The starting design was a nanobody modelled against a sugar-phosphatase, with all three CDRs resting on a surface rich in acidic residues.

Target: MKNIKIIAIDVDGTLLNSKKELTPKVRNAILKAKSAGIKIVIATGRPLSGVEKILTELGLNDQEDQYVVCFGGGVVETTAGNVLFEKKLTYDNYLDLETISLKLGLHFHASAPDRIYTADRDIGDYTLYEANLVNLGISYRTPAEMKDIPIIKCMYVDEKDLLDQKIADHKPFAHLDDKITFTKTAPFYYEANPKGVSKGNALKFLCHKLNLSSENLMAIGDEENDLSMIKLAGVGVAMGNAVPAVKEAAQRVTSDCDHDGVAEAIEKIL

Starting binder: DVQLQASGGGSVQAGGSLRLSCVASQNILGLLRMGWYRQVPGSQRERVALIRARKIKYAGSVEGRFTISRDNAKNSIYLQMNNLKPEDSAVYYCRASRINEYWGQGTQVTVSS

Predicted structure:
Amino acid sequence: MKNIKIIAIDVDGTLLNSKKELTPKVRNAILKAKSAGIKIVIATGRPLSGVEKILTELGLNDQEDQYVVCFGGGVVETTAGNVLFEKKLTYDNYLDLETISLKLGLHFHASAPDRIYTADRDIGDYTLYEANLVNLGISYRTPAEMKDIPIIKCMYVDEKDLLDQKIADHKPFAHLDDKITFTKTAPFYYEANPKGVSKGNALKFLCHKLNLSSENLMAIGDEENDLSMIKLAGVGVAMGNAVPAVKEAAQRVTSDCDHDGVAEAIEKIL
Amino acid sequence: DVQLQASGGGSVQAGGSLRLSCVASQNILGLLRMGWYRQVPGSQRERVALIRARKIKYAGSVEGRFTISRDNAKNSIYLQMNNLKPEDSAVYYCRASRINEYWGQGTQVTVSS
């Protein structure tokens, strides 16, 4: 039996059911694990502001000894907002990305942990959509003013057809491929993240910070962006609704998100 | 590195007010978790107030009497301390953090009964 001290849990399709709800059974299993001294870590693509409601529902919000993996592994912080780790784009890479946005005629913004920054005079509709989704404000900044800002990721945002047309030729971006991963995360999003950003790498850092190893980690997830933490963990658990790659990598498969799979997985290690 | 300089301490009668200032050396203050701590000799530093982005928190013992604020254009945070009590006497330190932590040198607040 592995000695689990940390449980990392993805949000959508894992912690929350298909109706985007946290069920009492899942909530109670998490509270029981917490009372047994296990650290519960939400691992999400969102910033902290985008998961505060969930953290409140779990009794995990606003604490110096509770942790969250944000931006898909770009930031590790306490739920009280103490940043412990961040993996940033360099300023030079930001300038290149911003210049490409001008040449292609795409809306563009940079995400920091607490703020979205844009040099667009006419703020893109999908920048507004993103800001509302994750509960962050937007600041206008010239590219020069961005020099000292911790830029976690950048996003090209626009209507699907225009965005697809402009990014179809990768040549404008190709000189950045050794330092930046480009990903379509929605029809209207083209994201630029530093290479090496992953939930797994962030959780490895957190385990080390807490004087633990990956053998003390249970990780629960359902999608490709969870694969790194599932492979890292001493007990990797795939949701019943997980994609095949995640199920193949996991040590266990639990029930789907509509049948309290997170609660089932947690109860097996208590 | 961020360097912090705290000022504004002094002596005041109970019920009085003081305003502390903390000036940062760099124009990234709004990107840091900032706060005020206080320390009485022989004790650990205790948290008084925190600010990060739009979120503000106070220790229960000062809530309603102290107000933290931030002016990013002046690279400064402030602590307005009203209705001061003798138990508020301490050295007050400002702190900033992001990955690393930075501390000011402290400013003495003395509240006489």

Numbering is sequential along each chain rather than by an antibody scheme. The binder's Arg33 and Arg47 formed salt bridges with target Glu64, Arg52 with Glu77 and Asp114, Lys55 with Glu52, Lys57 with Asp62, and Arg98 with Glu86. Binder Ile99 lay along the target strand from Val83 to Glu86. All structures and binding effects here came from computational prediction, not laboratory tests. Each mutant was compared with the template, meaning the best design up to then.

With Arg33Glu/Ala53Leu, the binder was predicted to fall far short of the template. No reliable pose emerged. The first change put an acid where arginine had paired with target Glu64, and the second added bulk against target Asp114, so repulsion or crowding could have been responsible.

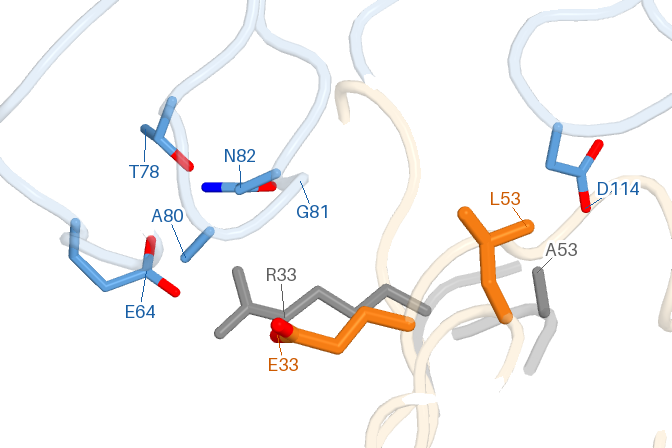
Arg33Glu/Ala53Leu near target Glu64, Asn82 and Asp114, with old side chains gray, new ones orange and target residues blue. Here and below, any dashes link polar atoms that lie close in one sampled model; only those that persist from model to model count as bonds in the text.

Leu32Pro/Arg33Asn/Lys55Ile/Ile99Val seemed to help predicted binding, and became the template. The pose shifted. Pro32 settled against target Pro113 and Asp114, where leucine had made no steady contact. Asn33 traded the Glu64 salt bridge for a hydrogen bond to the target's Gly81 backbone. Ile55 gave up a salt bridge but packed against helix residues Ser49 and Glu52, while Val99 kept only the Val83 contact. Elsewhere, the binder's Gly30 backbone gained a hydrogen bond to Asp114, and its Arg52 let go of that residue. Better shape fit may have outweighed the lost charge pairs.

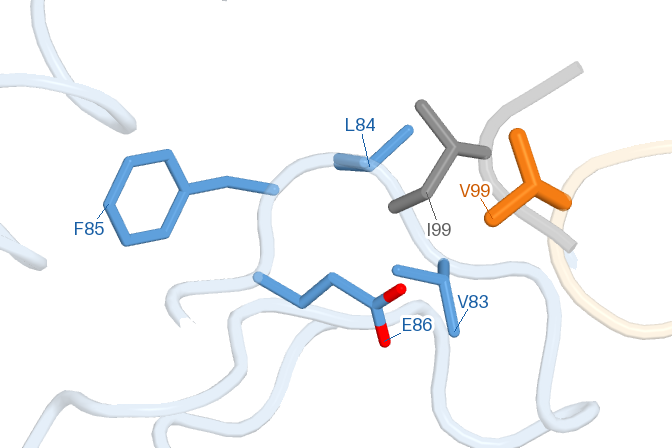
Ile99Val beside target Val83, Leu84, Phe85 and Glu86.

Pro32Asn/Arg54His, placed in the template, shifted predicted binding sharply for the worse. The binder could not be positioned with confidence. Pro32 may have been shaping CDR1 against target Pro113 and Asp114, and histidine may have lacked Arg54's reach toward target Asn135 and Leu136.

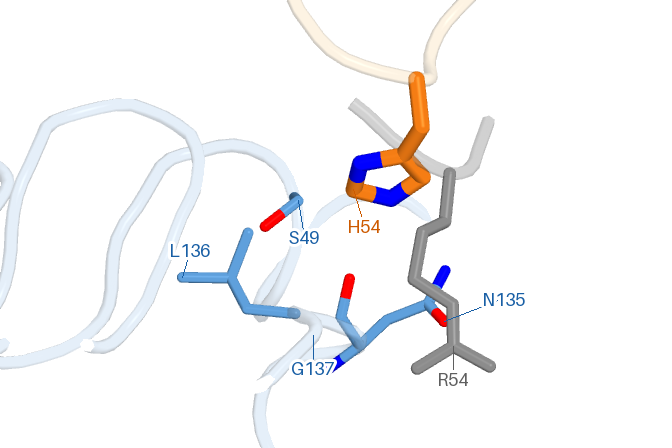
Arg54His near target Asn135, Leu136 and Gly137.

The Ala53Thr/Arg98Trp mutant was a far worse predicted binder than the template. Its placement was uncertain. Tryptophan could not replace Arg98's salt bridge to target Glu86, and threonine added a branch where alanine had fitted against target Asp114.

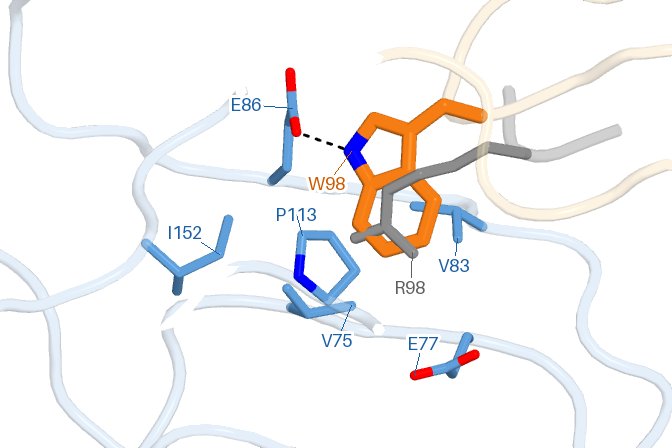
Arg98Trp among target Val83, Glu86 and Pro113.

Leu31Phe/Arg52Tyr was predicted to engage the target more strongly than the template, and replaced it. Arg52 had been left packing only against target Leu48. Tyr52 kept that contact, added Gly81 and hydrogen-bonded to Glu77, its ring and hydroxyl apparently suiting a partly greasy, partly polar site. Phe31 merely grazed target Asp114, which made tyrosine the likelier contributor, though neither change was tested alone.

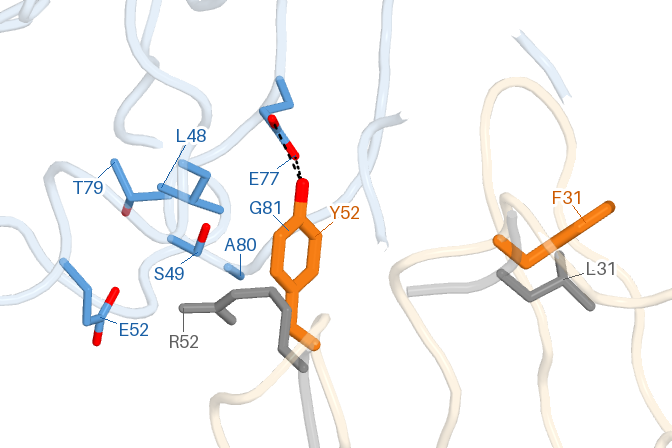
Leu31Phe/Arg52Tyr, with target Leu48, Glu77 and Gly81.

With Pro32Phe/Leu50Tyr/Tyr52Pro/Arg98Val present, the modelled hold loosened greatly. No dependable binding mode remained. The mutant removed the proline at target Pro113, the hydroxyl at Glu77 and the positive charge at Glu86 together, while enlarging a residue that had only brushed Ala80.

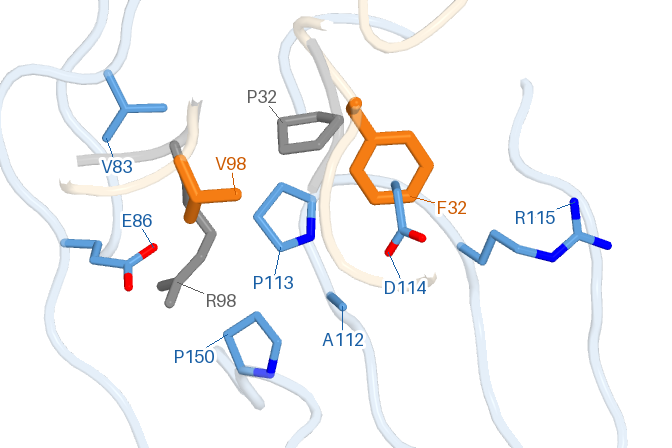
Pro32Phe and Arg98Val laid onto the earlier design's pose, near target Glu86, Pro113 and Asp114.

Phe31Ile/Pro32Ser/Arg95Ser/Ser97Ile was predicted to underperform the template by a wide margin. The complex was too uncertain to read. Binder positions 31 and 97 had made only glancing contacts, so I would first suspect the loss of Pro32's packing or of Arg95's hydrogen bond to target Asn82.

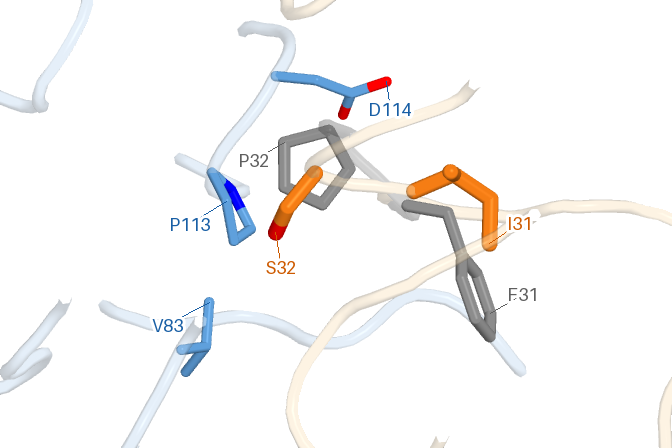
Phe31Ile and Pro32Ser near target Val83, Pro113 and Asp114.

Tyr52Asp/Arg54Ile/Ile55Val/Ser97Tyr appeared to hurt predicted binding badly. It yielded no trustworthy pose. Aspartate would bring a negative charge toward target Glu77 and give up the ring against Leu48. The shorter side chains at binder positions 54 and 55 may also have weakened CDR2's packing.

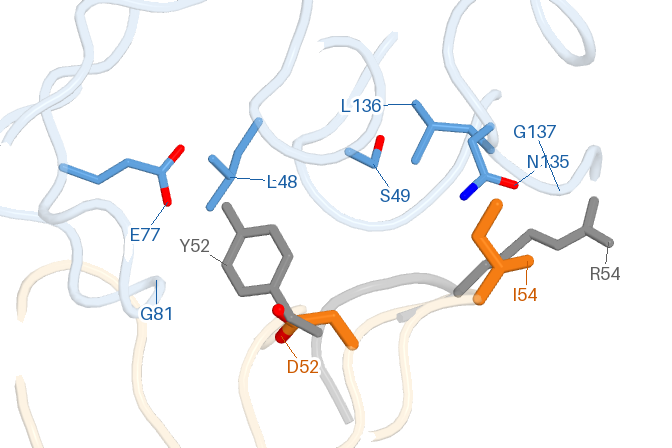
Tyr52Asp and Arg54Ile laid onto the earlier design's pose, near target Leu48, Glu77, Asn135 and Leu136.

Putting Phe31Tyr/Val99Asp into the template moved predicted binding strongly in the unfavorable direction. Tyr31 skimmed target Asp114 just as phenylalanine had. Val99, however, had packed against target Glu86, and Asp99 now set a like charge beside it, making repulsion the most plausible cause.

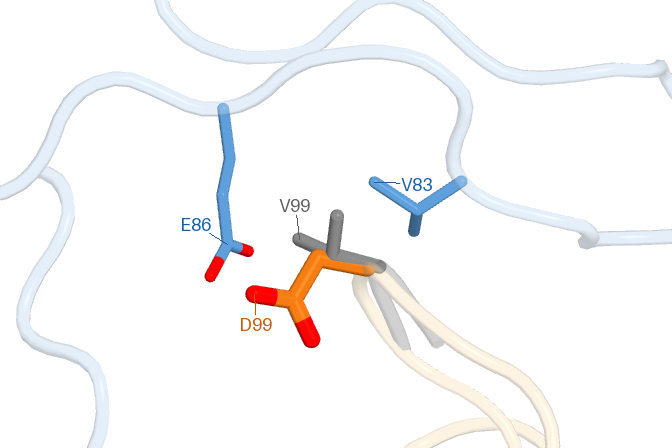
Val99Asp next to target Val83 and Glu86.

Phe31Lys/Arg95Tyr came out as a much poorer binder than the template in the prediction. It found no convincing position on the target. Since Phe31 had made little contact, losing Arg95's hydrogen bond to target Asn82 was a reasonable suspect, though lysine might also have disturbed CDR1.

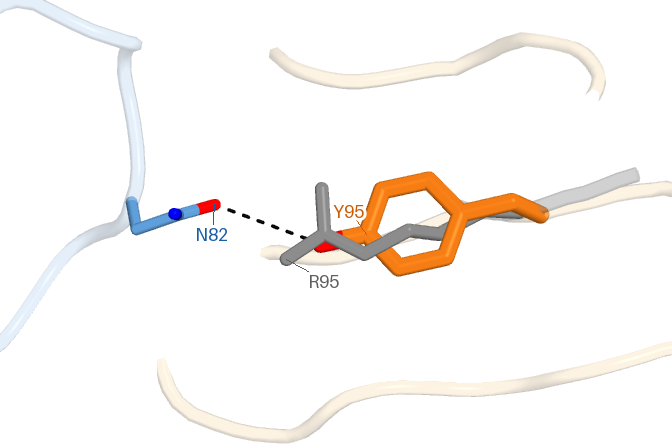
Arg95Tyr near target Asn82.

The Leu29Ile/Ser97His mutant was predicted to engage about as strongly as the template, which stayed in place. Ile29 kept leucine's contact with target Ile149 and added Tyr117. His97 packed against target Asn82 and hydrogen-bonded to the Val83 backbone, where serine had scarcely made contact. The contacts did not explain why these additions brought no gain.

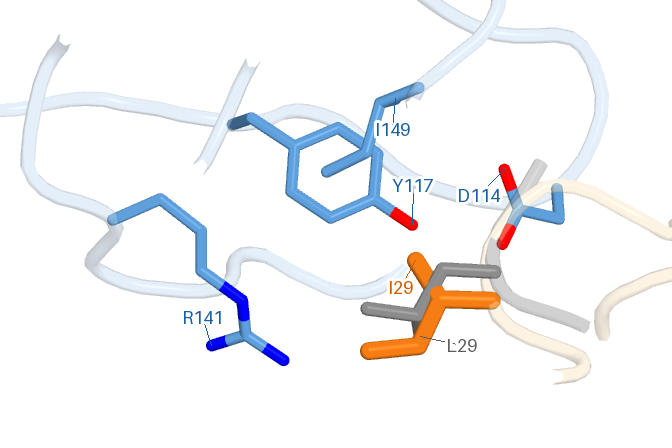
Leu29Ile near target Tyr117 and Ile149.

Once Leu29Phe/Pro32Ala/Leu50Asp/Val99Ser was introduced, the computed grip slackened drastically. Phe29 lost leucine's contact with target Ile149, Ala32 lost proline's with Pro113 and Asp114, and Asp50 found no steady partner. Ser99 only brushed target Val83 and Glu86, and binder Asn33 lost its hydrogen bond to Gly81. Much of CDR1's anchoring seemed to have gone.

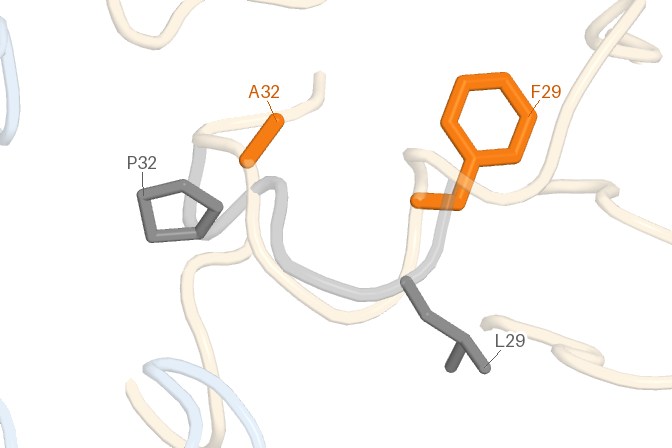
Leu29Phe and Pro32Ala, with the old binder laid onto the new pose and no target residue close enough to draw.

Lys57Arg/Ser97Thr was predicted to outperform the template, and was carried forward. Lys57 had paired only with target Glu52. Arg57 bridged both Glu52 and Asp62 and hydrogen-bonded to the backbone of Thr79 and Ala80, as its broad guanidinium group allows. Thr97 hardly met target Asn82, so arginine probably supplied the gain, although it was not tested separately.

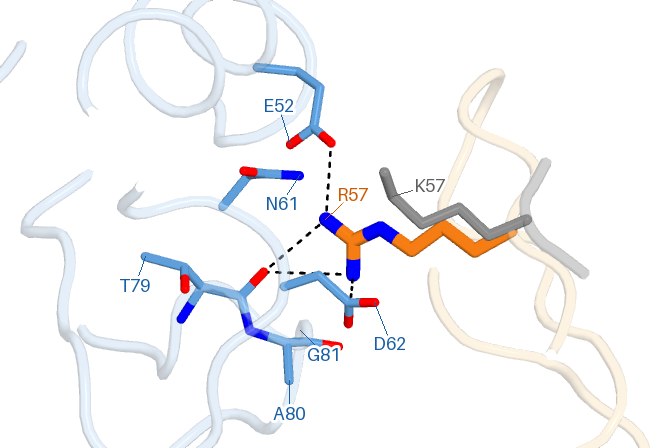
Lys57Arg among target Glu52, Asp62, Thr79 and Ala80.

Tyr52Lys/Arg98Asn looked very damaging to predicted binding. Lys52 still packed against target Leu48 and Gly81 and formed a salt bridge with Glu77, but Asn98 lost arginine's bridge to Glu86 and its packing on Pro150. The binder's Gly30, Pro32 and Arg70 also lost contact with target Asp114. The new charge pair apparently could not offset these losses.

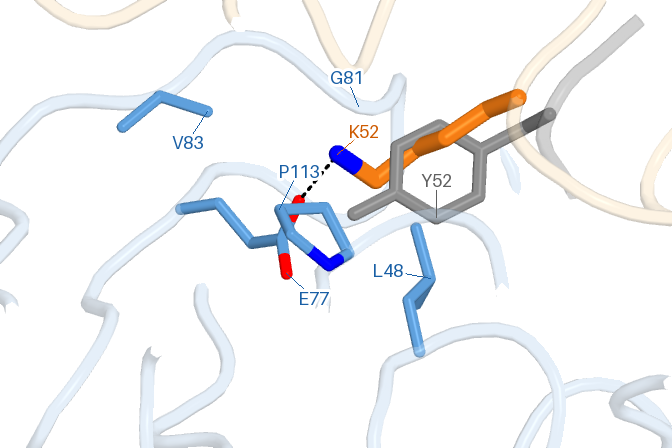
Tyr52Lys near target Leu48, Glu77 and Gly81.

The best design overall therefore carried Leu31Phe/Leu32Pro/Arg33Asn/Arg52Tyr/Lys55Ile/Lys57Arg/Ser97Thr/Ile99Val. It was predicted to bind far better than the start, with moderate confidence in the modelled interface.

Final binder: DVQLQASGGGSVQAGGSLRLSCVASQNILGFPNMGWYRQVPGSQRERVALIYARIIRYAGSVEGRFTISRDNAKNSIYLQMNNLKPEDSAVYYCRATRVNEYWGQGTQVTVSS

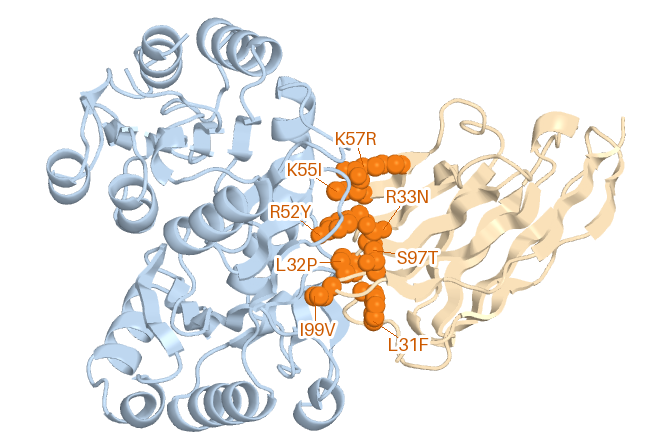
The final complex, with the target pale blue, the binder pale orange and side chains that differ from the start as orange spheres.

Because changes always came in groups, the preferences at individual positions remain inferences. In CDR1, the predictions favored leucine or isoleucine at 29 against target Ile149, proline at 32 against Pro113 and Asp114, and asparagine at 33 for the Gly81 backbone. In CDR2, they favored small Ala53, Tyr52 spanning target Leu48 and Glu77, long Arg54 by Asn135 and Leu136, nonpolar Ile55 on the helix, and Arg57 between Glu52 and Asp62. In CDR3, they favored Arg95 for target Asn82, and Arg98 with nonpolar Val99 at Glu86, while position 97 looked tolerant of histidine or threonine.

The changes to avoid were acids facing the target's carboxylates, extra bulk at binder position 53, and replacement of Pro32 or Arg98, all of which appeared only in mutants with much worse predicted binding. Positive charge alone was not enough on this acidic surface: the predictions favored well-placed arginines combined with close packing and hydrogen bonds to the target's backbone.